Our target was the bacterial ribonuclease VapC.

Its sequence: MLDTNALAELIRNPQGILAQRLNALQPDAVCTSIVAACELRFGAQRKGSAPLTQRVEQLLQALTVLPLDTPADEHYADIRATLERSGAPVSEGAGSHDLFIAAHARSRGMTLLTRNLREFQWVPGLAVEDWTSEPARATPPQKKRRTATQKDREIK

The starting minibinder: SLEERNRRAREMAELIARKLKENPGMTVFDVLRENGVTNRGFIIMSLLFLLAIEIREGIVKDFNQ

Co-folded model of the target and the binder:
Amino acid sequence: MLDTNALAELIRNPQGILAQRLNALQPDAVCTSIVAACELRFGAQRKGSAPLTQRVEQLLQALTVLPLDTPADEHYADIRATLERSGAPVSEGAGSHDLFIAAHARSRGMTLLTRNLREFQWVPGLAVEDWTSEPARATPPQKKRRTATQKDREIK
Amino acid sequence: SLEERNRRAREMAELIARKLKENPGMTVFDVLRENGVTNRGFIIMSLLFLLAIEIREGIVKDFNQ
């Protein structure tokens, strides 16, 4: 199951390592969550690009987009309760899509493909893999620090 | 073979790109249908190669651009 950032990686780098690995195995076995599809469609609409919106639509029509059905609701409640008990920070809105995607993948017994292993590795009983990383690679050239003017957080 | 599948998908993507330019009312799936393409894996790979062409040509922009 591809998460939102894995799908975005396919669109950004259609000849990249993720696409190559999918093509080498079984590209017709690729699936994603309806939650990830929501995020991609929103991203395309927010960009206001008709060509991008069309390609997102066409890609989602070709992929298997799995509906969010029972027992994903039970998995979501369990995962969220586990997170809250651990005392981990729950970002308002920032992690809610991730919780639904994790619940969806775990409820289906599927491995979640993502570039954000740390966002999902804590989830008990969920297999998580990053198909964009190579064991022998350190990192791509990434000295690109956009102006890091974080809006200061109000601190007491 | 994998190389042969990639060549066919790349050629299909080039055909789609040309057909869409020549026929503004057509969709990608119209072109695929005209060419008898039904294999879902081949459709996915053709779309990915088409995306590569369109991003390189500036027709499609990345989400993070």

Every structure and every effect on binding here was computed, and none was tested by experiment.

The first variant carried Leu51Trp, in the binder's third helix, where the leucine lay against Pro14 and Arg55 of the target. This swap was expected to raise affinity for VapC, and the variant became the incumbent, the design on which further swaps were made. The tryptophan kept those contacts, reached the target's Ile11 and Leu59, and formed a hydrogen bond with its Gln58. The larger ring probably filled a hydrophobic patch that leucine had only partly covered.

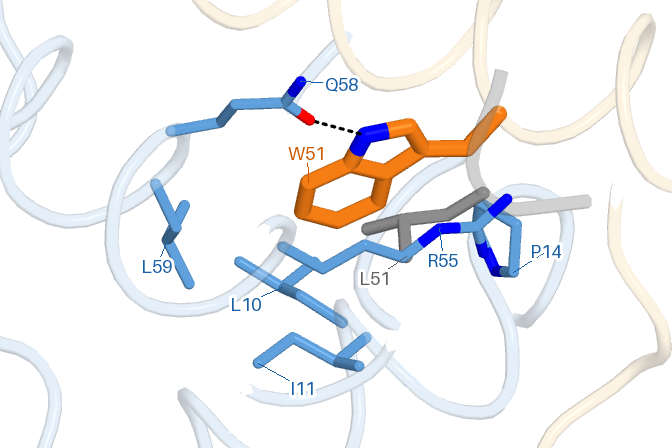
Leu51Trp, with the old side chain in gray, the new one in orange, and target residues Leu10, Ile11, Pro14, Arg55, Gln58 and Leu59 in blue. Each close-up shows one of several predicted models, with close polar atoms joined by dashes; a bond that most other predictions lack is treated as absent in the text.

One turn back along that helix, Leu47Ala shortened a side chain that rested on the target's Gln58. The predicted effect on binding was unfavorable, so the leucine stayed. Alanine had no lasting contact with VapC, presumably because a methyl group could not span the gap. The binder's Leu2 and Arg5 also lost their packing against target Gln26.

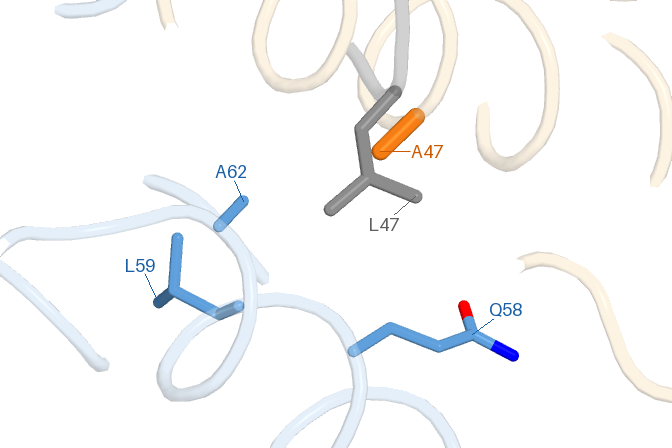
Leu47Ala, with target residues Gln58, Leu59 and Ala62.

Leu47Glu replaced the same leucine, beside target Gln58, with an acid. With this swap, the modeled complex seemed far more loosely bound, and the incumbent stood. Glutamate still touched Gln58, so reach alone was not enough. Taken with the alanine result, this suggested a need for nonpolar bulk, with a partly buried charge paying heavily for the water it shed.

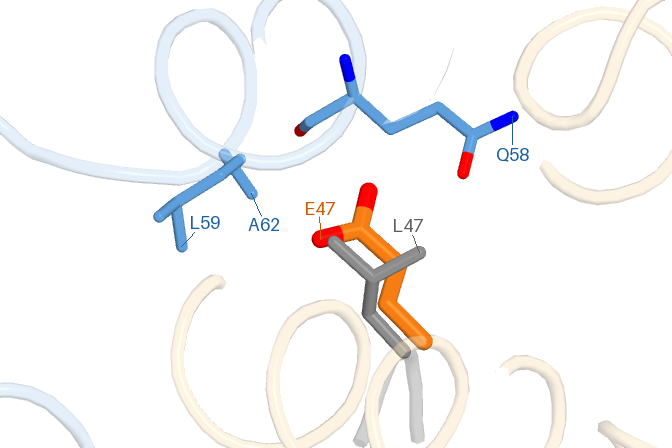
Leu47Glu, with target residues Gln58, Leu59 and Ala62.

In the binder's fourth helix, Asn64Gln lengthened a residue that only grazed the target's Arg12. The predicted interaction was essentially unaffected, and the swap was not kept. Glutamine did settle against Arg12, but a flexible contact so near the chain's end may have been worth little.

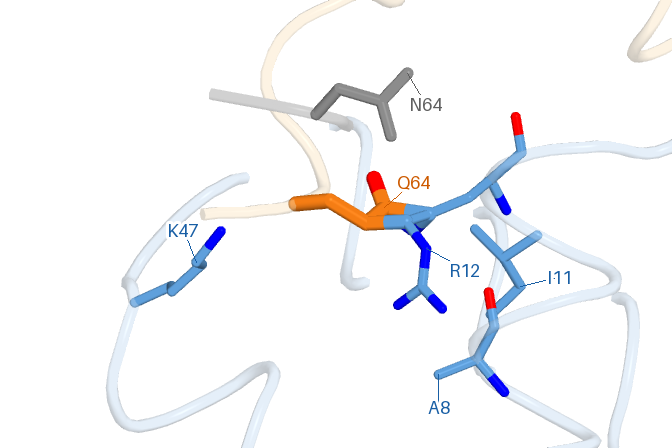
Asn64Gln, with the old binder laid onto the new pose beside target residues Ala8, Ile11, Arg12 and Lys47.

Arg5Met changed the binder's first helix, where the arginine leaned on target Gln26 and hydrogen-bonded to the backbone of Pro27. Placed in the incumbent, it left computed binding about where it was and was set aside. Methionine made no steady contact, while the binder's Arg40 gained a hydrogen bond to target Thr64. Either the contacts of Arg5 mattered little or changes elsewhere offset their loss.

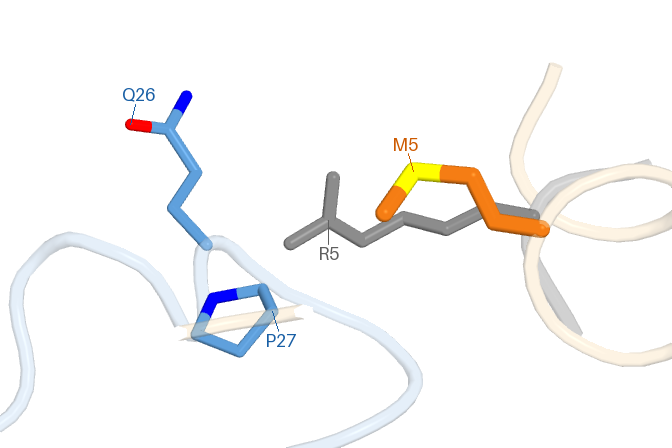
Arg5Met, with target residues Gln26 and Pro27.

Trp51Gln exchanged the binder tryptophan that touched the target's Ile11, Pro14, Arg55 and Leu59 and hydrogen-bonded to Gln58. Here the swap sharply lowered predicted binding, and tryptophan stayed. Glutamine reached only Pro14 and Arg55 and, although able to donate a hydrogen bond, did not keep the one to Gln58. That pointed to the broad, largely nonpolar ring as the useful feature.

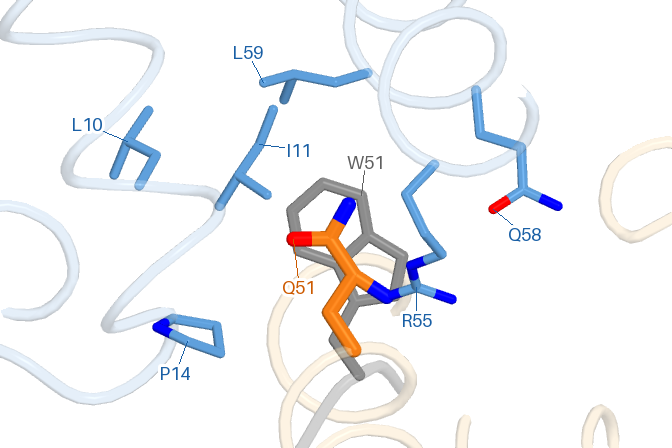
Trp51Gln, with target residues Leu10, Ile11, Pro14, Arg55, Gln58 and Leu59.

Arg40Gln sat at the start of the binder's third helix, where arginine hydrogen-bonded to the target backbone at Gln61, Ala62 and Leu63. The swap was expected to increase affinity, and Arg40Gln/Leu51Trp became the incumbent. Glutamine bonded to the backbone of target Val30 and Ala62 and nestled against Val30. An amide both donates and accepts hydrogen bonds, whereas the arginine side chain only donates, which may have helped it bridge these two stretches of VapC. Elsewhere, binder Arg5 gained a hydrogen bond to target Gln26.

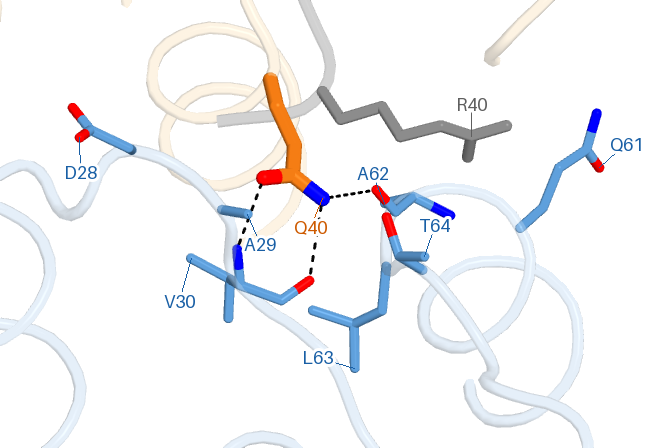
Arg40Gln, with target residues Asp28, Ala29, Val30, Gln61, Ala62, Leu63 and Thr64.

Asn64Asp put a negative charge where the binder's asparagine brushed the target's Arg12 and Asn13. The prediction was no appreciable effect, so the incumbent remained. Aspartate only skimmed target Arg12 and Lys47, probably too loosely for the opposite charges to matter.

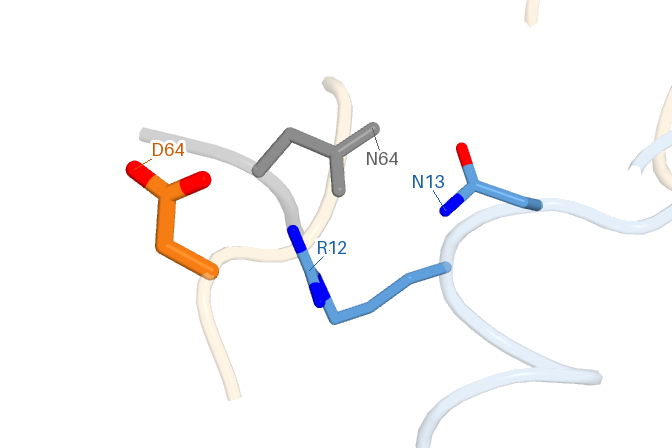
Asn64Asp, with target residues Arg12 and Asn13.

Val31Ile, in the binder's second helix, enlarged a residue with no regular contact with VapC. With isoleucine, the modeled complex seemed about as tightly bound, and valine was retained. The new side chain did not engage the target either, which likely explained the indifference.

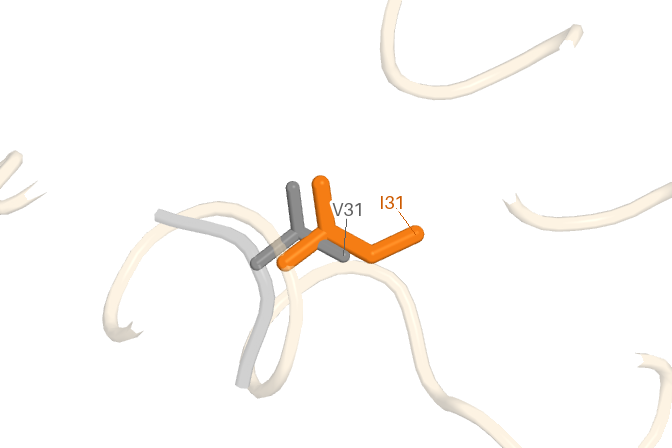
Val31Ile, with no target residue near enough to draw.

Gln40Trp replaced the binder glutamine that linked the backbones of target Val30 and Ala62. The interaction with VapC was predicted to suffer greatly, and the variant was dropped. Tryptophan lay against target Ala29, with those hydrogen bonds gone. Exposed backbone needs well-placed polar partners, and a rigid, bulky ring apparently could not supply them.

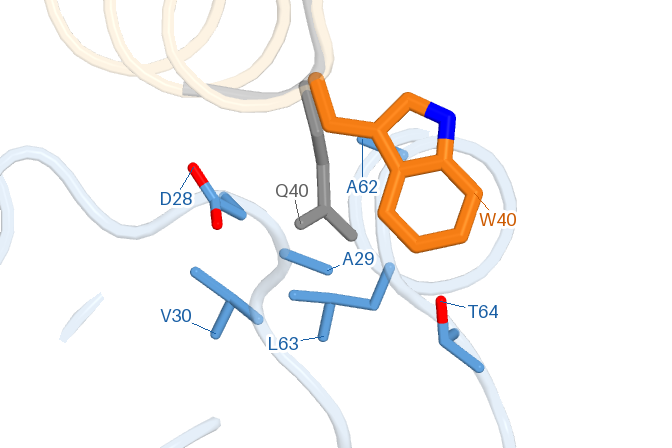
Gln40Trp, with target residues Asp28, Ala29, Val30, Ala62, Leu63 and Thr64.

Val60Tyr altered the binder's fourth helix, where valine sat against the target's Pro51 and Arg55. Introduced into the incumbent, it left predicted binding roughly unchanged and was not carried forward. Tyrosine found no stable contact, and the binder's Phe63 lost touch with target Ile11 and Leu52. The contacts did not explain why those losses cost so little.

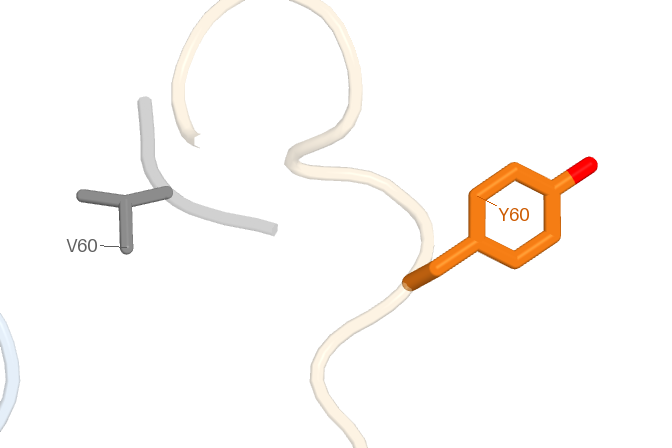
Val60Tyr, with the old binder laid onto the new pose and no target residue near enough to draw.

Gln65Lys changed the binder's C-terminal residue, which had only a glancing contact with target Lys47. Here the swap kept computed binding steady, and the incumbent held. The new lysine had no persistent partner, although binder Asn64 gained a hydrogen bond to target Asn13. This tip of the chain seemed to contribute little.

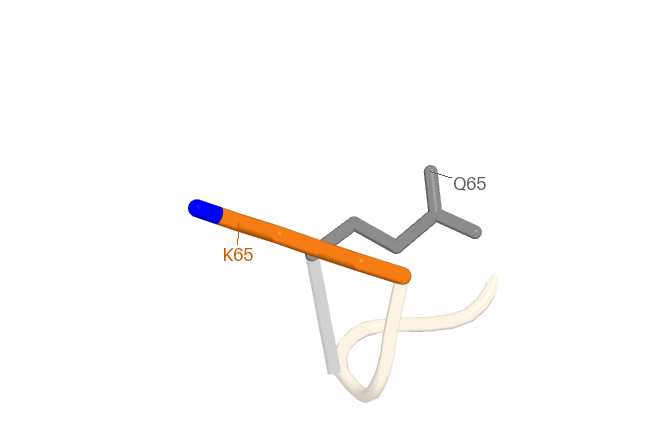
Gln65Lys, with no target residue near enough to draw.

Next door, Asn64Glu replaced the asparagine that lightly touched the target's Arg12 and Asn13. This swap in the binder was expected to leave affinity intact, and it was not adopted. Despite its extra length and charge, glutamate scarcely reached Arg12, consistent with a position at the fringe of the interface.

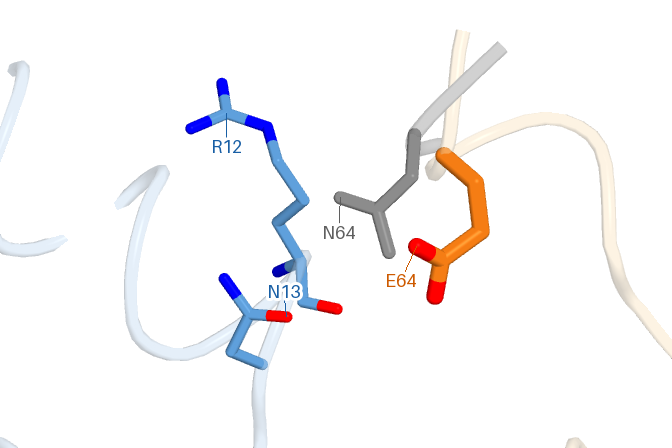
Asn64Glu, with target residues Arg12 and Asn13.

Ile55Tyr lay late in the binder's third helix, where isoleucine contacted the target's Pro14 and Arg55. Its predicted effect was neutral, so the incumbent was unchanged. Tyrosine preserved those contacts and added hydrogen bonds to target Arg55 and the backbone of Ile11. These may have done little more than replace bonds to water.

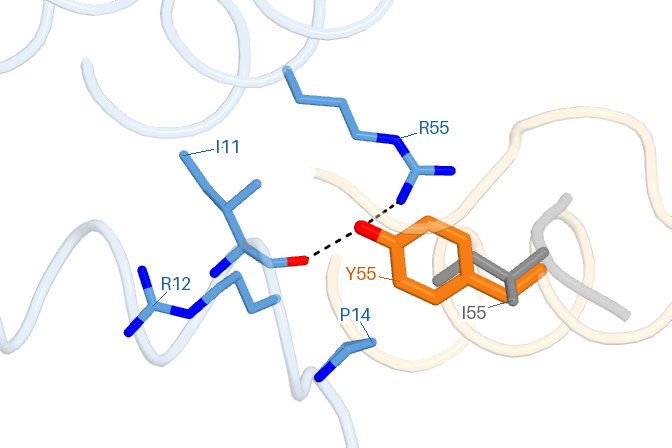
Ile55Tyr, with target residues Ile11, Arg12, Pro14 and Arg55.

Ile55Asp traded that same isoleucine, against target Pro14 and Arg55, for a short acid. With aspartate, the modeled complex seemed more tightly bound, and Arg40Gln/Leu51Trp/Ile55Asp became the incumbent. The old packing gave way to a salt bridge with the target's Arg55. Since tyrosine's neutral hydrogen bond to that arginine had brought no gain, the complementary charge was the likely cause.

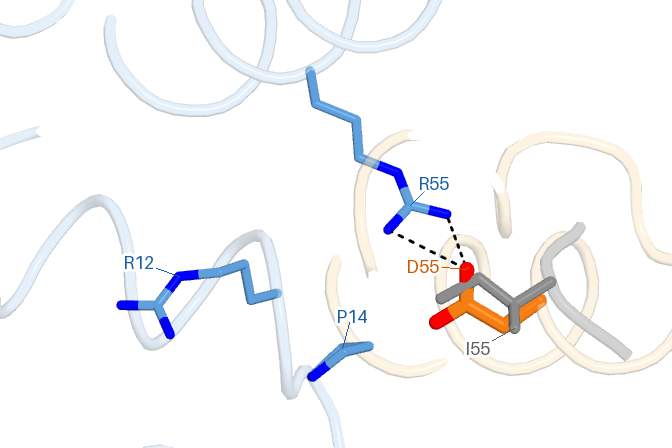
Ile55Asp, with target residues Arg12, Pro14 and Arg55.

Gly36Arg added a long, charged side chain in a binder loop, where glycine had no consistent contact with VapC. The computed interaction was largely unaffected, and glycine stayed. Arginine found no partner either, probably because it lay too far from the target.

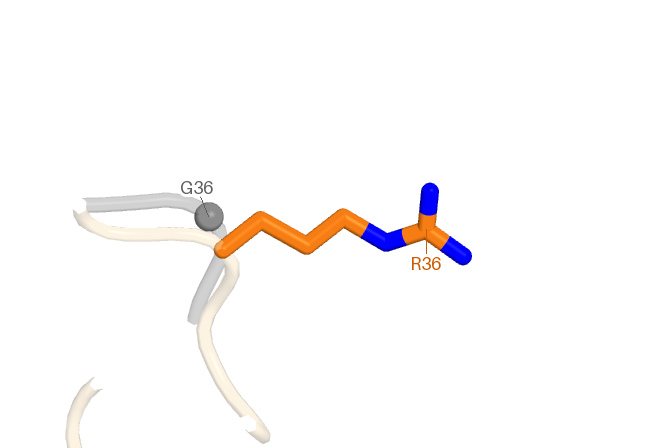
Gly36Arg, with no target residue near enough to draw.

In the same loop, Asn39Ser shortened another residue with no settled contact. Made in the incumbent, it left predicted binding much as before and was passed over. Serine also stayed clear of VapC, suggesting that this position had little part in the interface, despite adjoining the binder's Gln40.

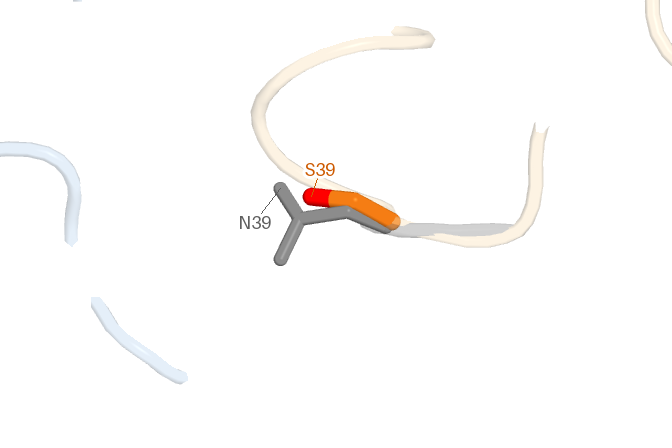
Asn39Ser, with no target residue near enough to draw.

Asn64Asp came up again, now in the incumbent carrying Asp55, where the asparagine just grazed target Arg12. Here the swap held predicted binding level, and asparagine remained. This time aspartate formed a salt bridge with target Lys47. An ion pair at the edge of an interface is easily screened by water, which may be why it brought no gain.

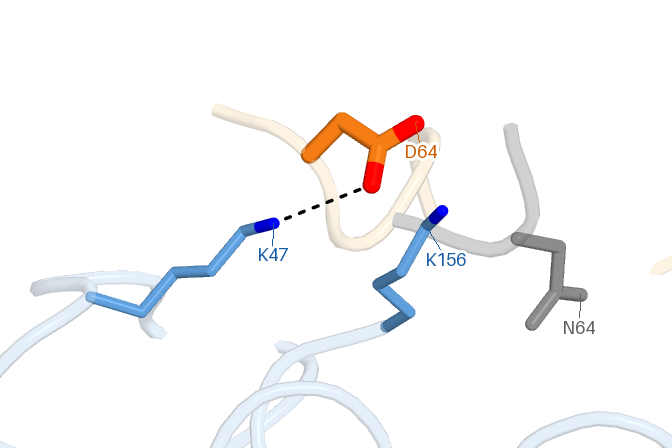
Asn64Asp, with the old binder laid onto the new pose beside target residues Lys47 and Lys156.

The best design overall was therefore Arg40Gln/Leu51Trp/Ile55Asp. It was predicted to bind far better than the starting minibinder, and its interface was modeled with confidence.

Its sequence: SLEERNRRAREMAELIARKLKENPGMTVFDVLRENGVTNQGFIIMSLLFLWAIEDREGIVKDFNQ

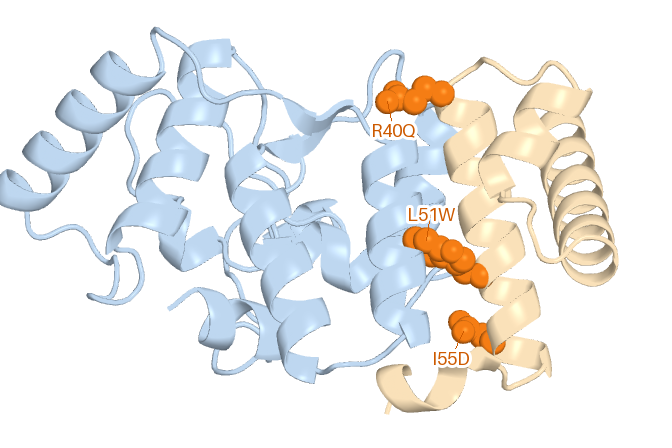
The whole final complex, with the target in pale blue, the binder in pale orange, and the side chains that differ from the start as orange spheres.

So what did VapC want from a binder? The predictions favored a third helix whose chemistry changed along its length. At binder position 40, they favored an amide that could hydrogen-bond to the target backbone at Val30 and Ala62. At 47, they favored leucine's nonpolar bulk beside target Gln58, and at 51, a large aromatic ring over the target's Leu10, Ile11, Pro14, Arg55 and Leu59. At 55, they favored a short acid, which joined the binder's Glu54 in pairing with target Arg55. The binder's Phe29, Leu48 and Phe63 supplied further packing, though they were never varied.

The predictions argued against a bulky ring at binder position 40, a tiny or acidic residue at 47, and a smaller polar one at 51. The swaps tried at 5, 31 and 60, in the loop and at the C-terminus made little difference, even when they added a contact. Predicted affinity rose where a side chain suited its own patch of VapC: an amide for exposed backbone, a ring for the hydrophobic surface, and an acid for the target's Arg55.